The target was a peptidase A2 domain-containing protein from Phytophthora, possibly represented here by a single domain.

Target sequence: MRERAPRISAVRRTTDDEFTREPPLDEIDLQPGERRGYWKHYAPHKWYKQAKTHGKLNNHRAVLLLDTGAEVSILDTTFAREVGCLIDTEITQECVGIRDETYYTVGRTRVKVTLAGNLVYYMHLWVGDLVGQHAILGMNFMVPAGVRIDSADGTACLPDEVHIQMIGRRPLYGTRMNPVNFKAPVRLEPGDTHEVLLRPDRNAPFLWTRR

Starting binder sequence: DRDRDRRERDREFILRRTLRDGFLYVSLRNASDPRPVTDVIDVDSPDEANEILAGRGFQDIIDQLVRAVLRSQQ

Folding the sequences together gives this model.
Amino acid sequence: MRERAPRISAVRRTTDDEFTREPPLDEIDLQPGERRGYWKHYAPHKWYKQAKTHGKLNNHRAVLLLDTGAEVSILDTTFAREVGCLIDTEITQECVGIRDETYYTVGRTRVKVTLAGNLVYYMHLWVGDLVGQHAILGMNFMVPAGVRIDSADGTACLPDEVHIQMIGRRPLYGTRMNPVNFKAPVRLEPGDTHEVLLRPDRNAPFLWTRR
Amino acid sequence: DRDRDRRERDREFILRRTLRDGFLYVSLRNASDPRPVTDVIDVDSPDEANEILAGRGFQDIIDQLVRAVLRSQQ
């Protein structure tokens, strides 16, 4: 007897950037004990992006979606073939999509996943057709790996406090910071590391602590 | 004097920038804590990395890292 199919949900934003602000709708009354949430980072006309990051699959550059709506992880079929992944077609997994559509995989492959340039996970990915990313890393990756997502800052946190930026994210807001002025331009060649101390009273100061 | 030195270290940051294997690593840590927060930026070339480091947007990267360090070190 087959167990239930795992769920995946890779909903992309539409390309409809013609969004027009509508008049406010009448509000449904608050129930006793309810209160309105505050829109901390409201930005009209802004489309907020999915949790995508750059990484590598078998040492090939890839776009990866961190998808809390997916119970399993999926590698795009076309990409898998382009990089020469060995696909075991004798094992497949049916999955359930956003509208309860059956999503069929064509097989499974074991891949090397590289995040943050040097953090490596070896794992099995189901192989199936994707749009917009080369792989979905679902909850079966994020929970065991201890990944945290900060959707407000547009970052993901990997062990140990390695933060990566989501693709296309810029800080929306934040406490205003004083500019940092560097004494001299720094040019890095491949393999170079440069380290500098930033002090509030010598360079552009950082904001005083607020606790 | 010990209290003053501790407060100064709590407000000092060490910025580390590394270019390796098509990635620009920008790490920030409080000078009093060896645990950094690292932003990893995929670059197509060393020239792109250095344009980011010299560009107006680099301050935004530092600002984000400062906020992340402050949150992680609470």

All structures and binding outcomes described here were predicted by computation rather than measured.

The first candidate carried D39R in the binder's third strand, where the aspartate had rested against target Q165. Predicted engagement of the target intensified greatly. The arginine lay against target T155 and H163 and hydrogen-bonded to Q165, while binder T38 and V40 gained backbone hydrogen bonds to target E161 and H163. The longer side chain probably helped the strands pair, outweighing contacts lost elsewhere. This candidate became the working design.

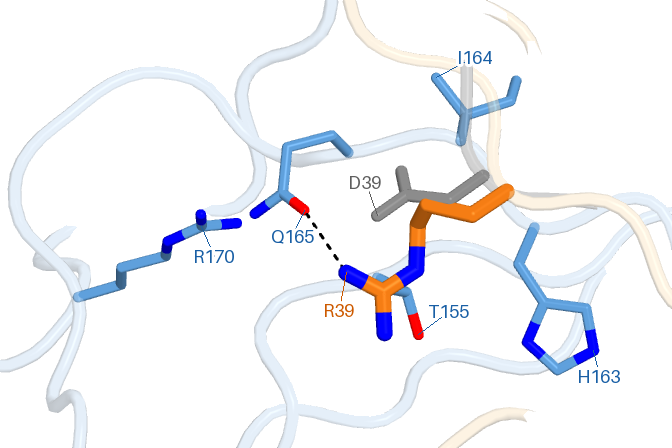
Binder D39R, with the old side chain in gray, the new one in orange, and target residues including T155, H163 and Q165 in blue. These views use one predicted model apiece and draw its polar contacts as dashes; the text follows the consensus of the predictions, so the two can differ.

In L15V+L24M+P46A, binder L15 had contacted target V196 and L198, L24 had grazed target L188, and P46 had met target P190. The combination was predicted to destabilize binding and was dropped. Binder M24 and A46 contacted target L188 and P190, respectively, while V15 kept its backbone bond but lost its packing against target V196. The shorter valine may have underfilled this hydrophobic site, although its effect was not isolated.

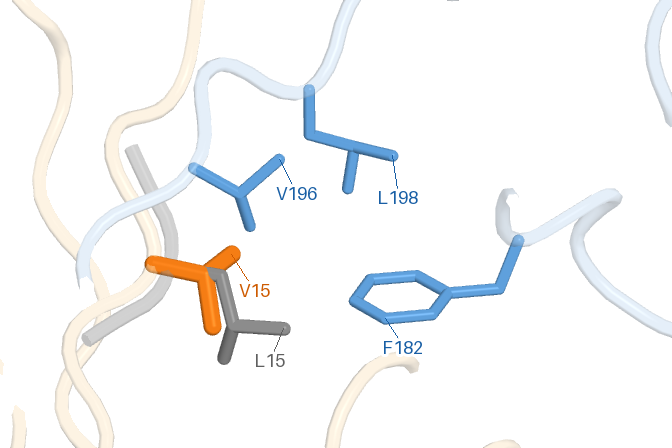
Binder L15V beside target F182, V196 and L198.

Next came F13W+A54Y+D60A. Binder F13 had shared a backbone bond with target L198, A54 had no consistent partner, and D60 had brushed target L172 and Y173. With these substitutions, the modelled complex stayed about as stable as before, and they were not adopted. Binder W13 reached target W208, A60 met target P171, and Y54 contacted target F182 and P185 and hydrogen-bonded to the V186 backbone. Losses elsewhere, including binder R17 against target V186, may have offset these gains.

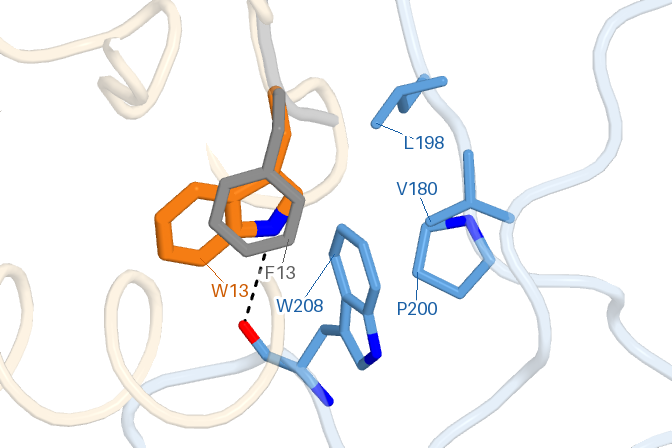
Binder F13W near target L198 and W208.

F23M+V37K+D42N altered the second and third strands. Binder F23 had touched target G117, V37 had lain against target E161 and H163, and D42 had contacted target H54 and formed a salt bridge with R61. Given these substitutions, expected binding was greatly diminished, and the working design stood. The binder could not be placed reliably, leaving no new contacts to interpret. Removing the charge that paired with target R61 was one possible cause.

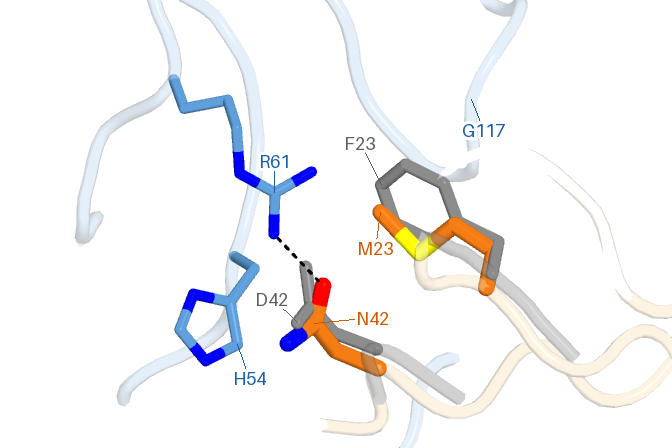
The sites of binder D42N and F23M, with target H54, R61 and G117.

Q64R replaced a glutamine in the binder's third helix that had leaned on target D153. For this substitution, binding was expected to hold, and it was not adopted. The arginine formed a salt bridge with target D153, as did binder R39, but binder V37 and R39 lost contact with target H163 and T155, respectively. The exchange apparently brought little net benefit.

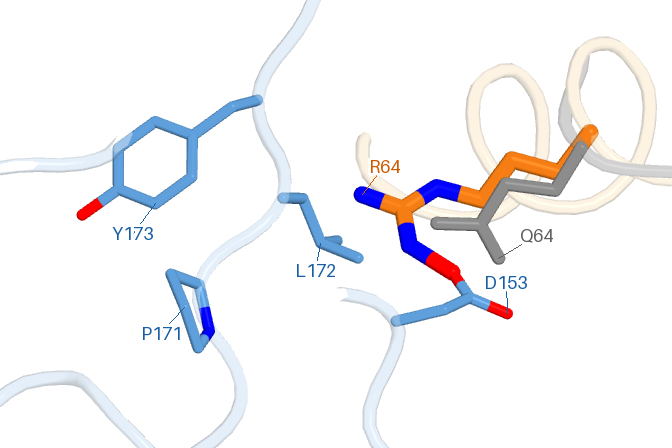
Binder Q64R with target D153, P171, L172 and Y173.

P36Q+T38Y+R39P changed the third strand and its preceding loop. Binder P36 had skimmed target D160 and E161, T38 had made backbone bonds with target E161 and H163, and R39 had engaged target T155, H163 and Q165. Predicted engagement waned sharply, and the candidate was discarded. No trustworthy bound arrangement emerged. Proline lacks an amide hydrogen and fits strands poorly, so it may have disrupted the pairing, though the other substitutions could also have contributed.

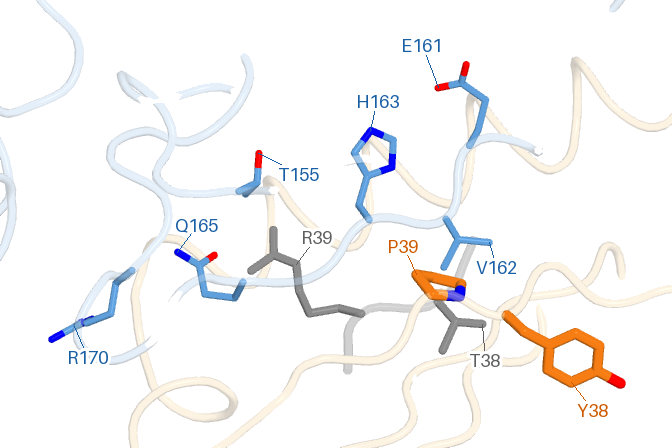
The sites of binder R39P and T38Y, with target T155, E161, H163 and Q165.

N50Q lengthened a residue in the binder's second helix that had contacted target R187 and hydrogen-bonded to the L188 backbone. The computed verdict was neutral for binding, leaving the working design unchanged. Glutamine kept the contact with target R187 but lost the hydrogen bond, suggesting that this bond was dispensable.

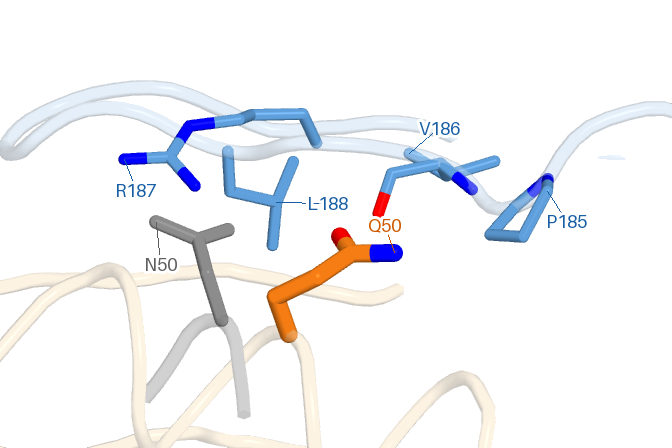
Binder N50Q alongside target R187 and L188.

F13W+F58L replaced two binder phenylalanines, the first backbone-bonded to target L198 and the second set against target F182. Owing to this pair, the modelled complex weakened, and the candidate was set aside. Binder W13 reached target L207, and L58 still touched target F182. Leucine may have matched that aromatic partner less well, but the contacts did not establish a cause.

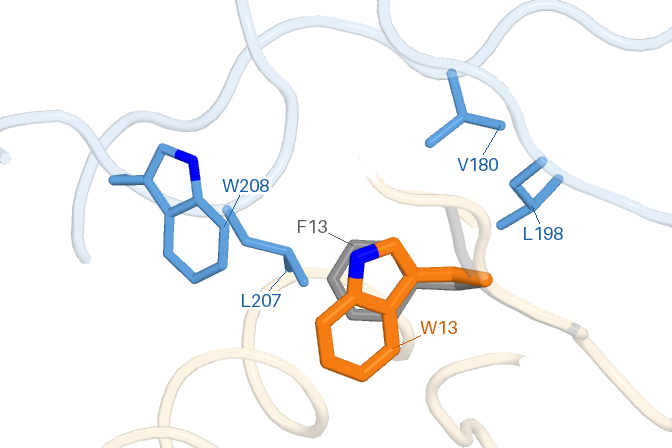
Binder F13W with target L198, L207 and W208.

N50L+D63E replaced binder N50, the partner of target R187 and L188, and binder D63, which had only marginal contact with target R176 and N178. Given these substitutions, expected binding was essentially unaltered, and neither was kept. Binder L50 lay against target P185 and R187, and E63 reached target M177 and W208. Again, losing the asparagine's hydrogen bond appeared tolerable.

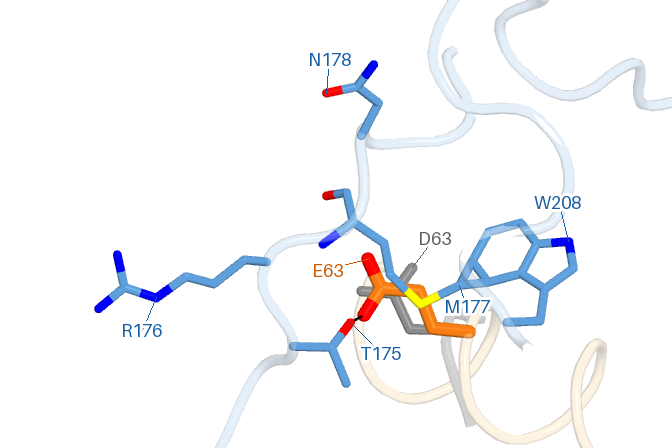
Binder D63E near target R176, M177, N178 and W208.

N50D+I61M changed the same asparagine along with binder I61, which had no persistent target contact. For this pair, binding was expected to stay level, so the working design remained. Binder D50 traded the hydrogen bond for a salt bridge with target R187, while M61 scarcely reached target Q165. Binder position 50 thus seemed to accept amide, hydrophobic and acidic side chains alike.

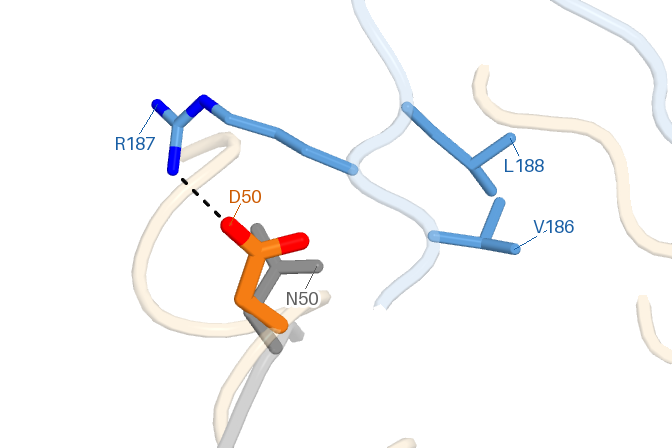
Binder N50D beside target V186, R187 and L188.

In E12D+F13W+V66I, binder E12 had touched target L197 and formed a salt bridge with R199, F13 had paired with the target L198 backbone, and V66 had grazed target N178. Predicted engagement intensified, and all three substitutions entered the working design. Binder D12 kept the salt bridge and added packing against target R199, while W13 and I66 both met target L207. The latter two may have formed a joint hydrophobic surface. Since F13W had also appeared in neutral and unfavorable combinations, it could not take the credit alone.

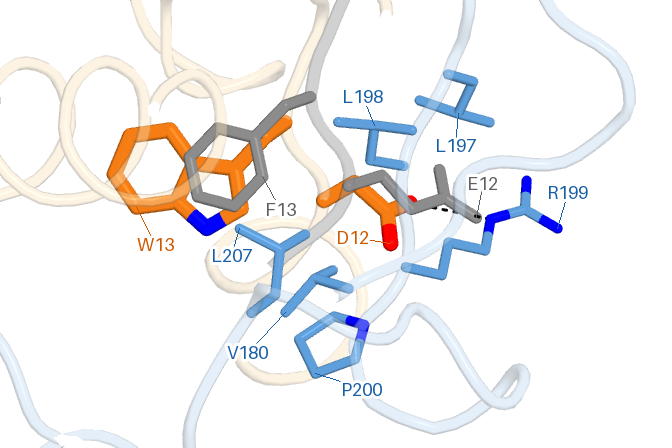
Binder F13W and E12D with target L197, L198, R199 and L207.

L19E replaced a leucine in the binder's first strand that had nestled against target L188, E189 and P190 and made backbone bonds with G191 and D192. The substitution was predicted to be strongly destabilizing and was rejected. Of those interactions, glutamate retained only the bond to target G191. A negative charge was probably ill suited to a largely nonpolar site bordered by acidic residues.

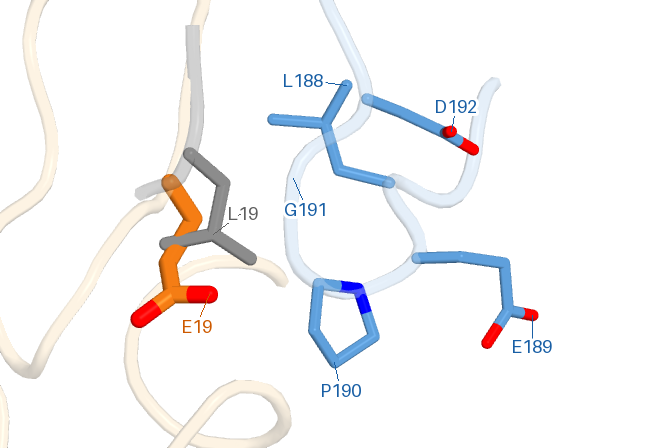
Binder L19E at the target loop from L188 to D192.

A54Y+Q64R changed binder A54, which lacked a regular partner, and binder Q64, which had contacted target D153. Owing to these substitutions, the modelled complex strengthened, and both were carried into the working design. Binder Y54 covered target F182, P185 and V186 and hydrogen-bonded to the V186 backbone, while R64 formed a salt bridge with target D153. Added aromatic contact and charge pairing plausibly helped, although each substitution had earlier appeared in a neutral candidate, suggesting that the surrounding sequence mattered.

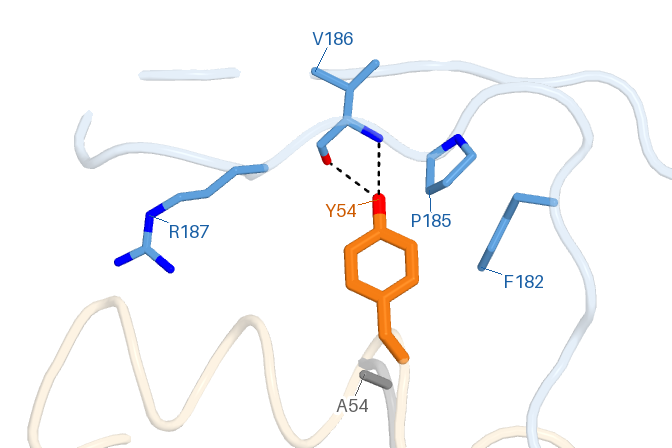
Binder A54Y beside target F182, P185 and V186.

In D47E+A68R, binder D47 had formed a salt bridge with target R187, and A68 had lightly touched target H163. For this pair, binding was expected to fall steeply, and neither substitution was kept. Yet binder E47 preserved the salt bridge, and R68 added salt bridges to target D150 and D153 and hydrogen bonds to T155 and H163. Binder V37 lost contact with target H163, perhaps through crowding, but the contacts did not explain so large a decline.

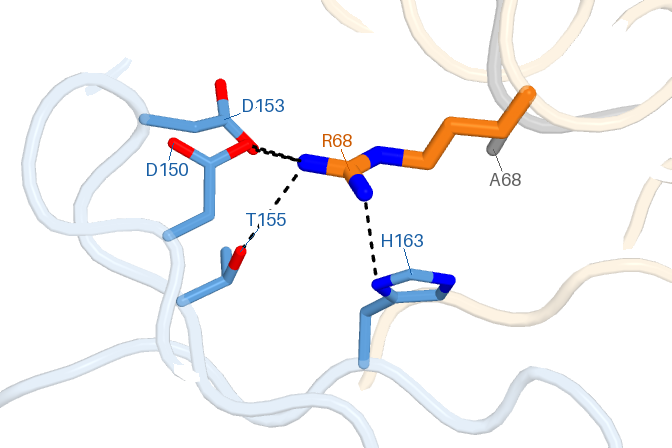
Binder A68R among target D150, D153, T155 and H163.

Y54D replaced the binder tyrosine that had spanned target F182, P185 and V186. Given this substitution, expected binding was diminished, and tyrosine was retained. Aspartate found no stable partner, and binder N50 lost its packing against target L188. New contacts from binder R17 to target A184 and V186 apparently failed to compensate, supporting a contribution from the tyrosine itself.

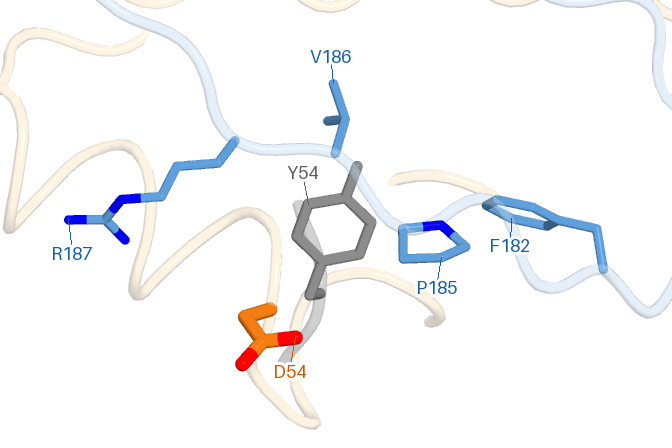
Binder Y54D with target F182, P185 and V186.

The best design overall therefore carried E12D+F13W+D39R+A54Y+Q64R+V66I. It was predicted to bind far better than the starting binder, and its interface was modelled with confidence.

Final binder sequence: DRDRDRRERDRDWILRRTLRDGFLYVSLRNASDPRPVTRVIDVDSPDEANEILYGRGFQDIIDRLIRAVLRSQQ

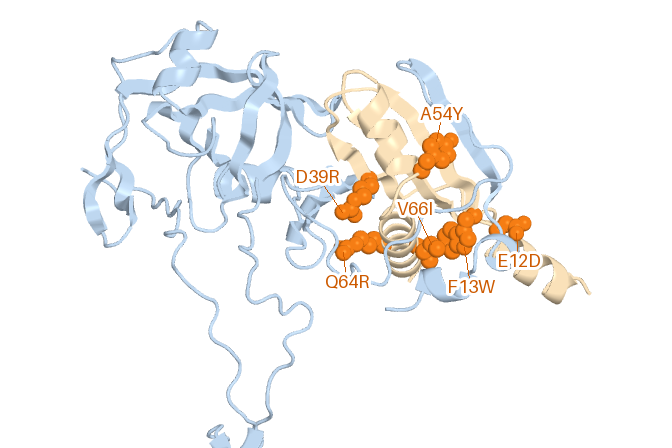
The final complex, with the target in pale blue, the binder in pale orange, and side chains that differ from the start as orange spheres.

Taken together, the predictions favored a binder that paired backbones with two stretches of the target, its first strand running along target G191 to L198 and its third along target E161 to Q165. The clearest side-chain preferences, each tested by a single substitution, were arginine over aspartate at binder position 39 near target Q165, hydrophobic leucine over glutamate at 19 against target L188 and P190, and aromatic tyrosine over aspartate at 54 against target F182 and P185. Combined substitutions gave more tentative support to large hydrophobic residues at binder positions 13, 15, 58 and 66, with W13 and I66 meeting target W208 in the final model. They were also consistent with keeping acidic residues at binder positions 12 and 42, opposite target R199 and R61, whereas position 50 was permissive.

The predictions argued against acidic side chains at binder positions 19, 39 and 54 and, less certainly, against proline within the third strand or smaller residues at 15 and 58. Extra salt bridges did not by themselves ensure better predicted binding, and the favored candidates added contacts while preserving the paired strands and the hydrophobic packing beside them.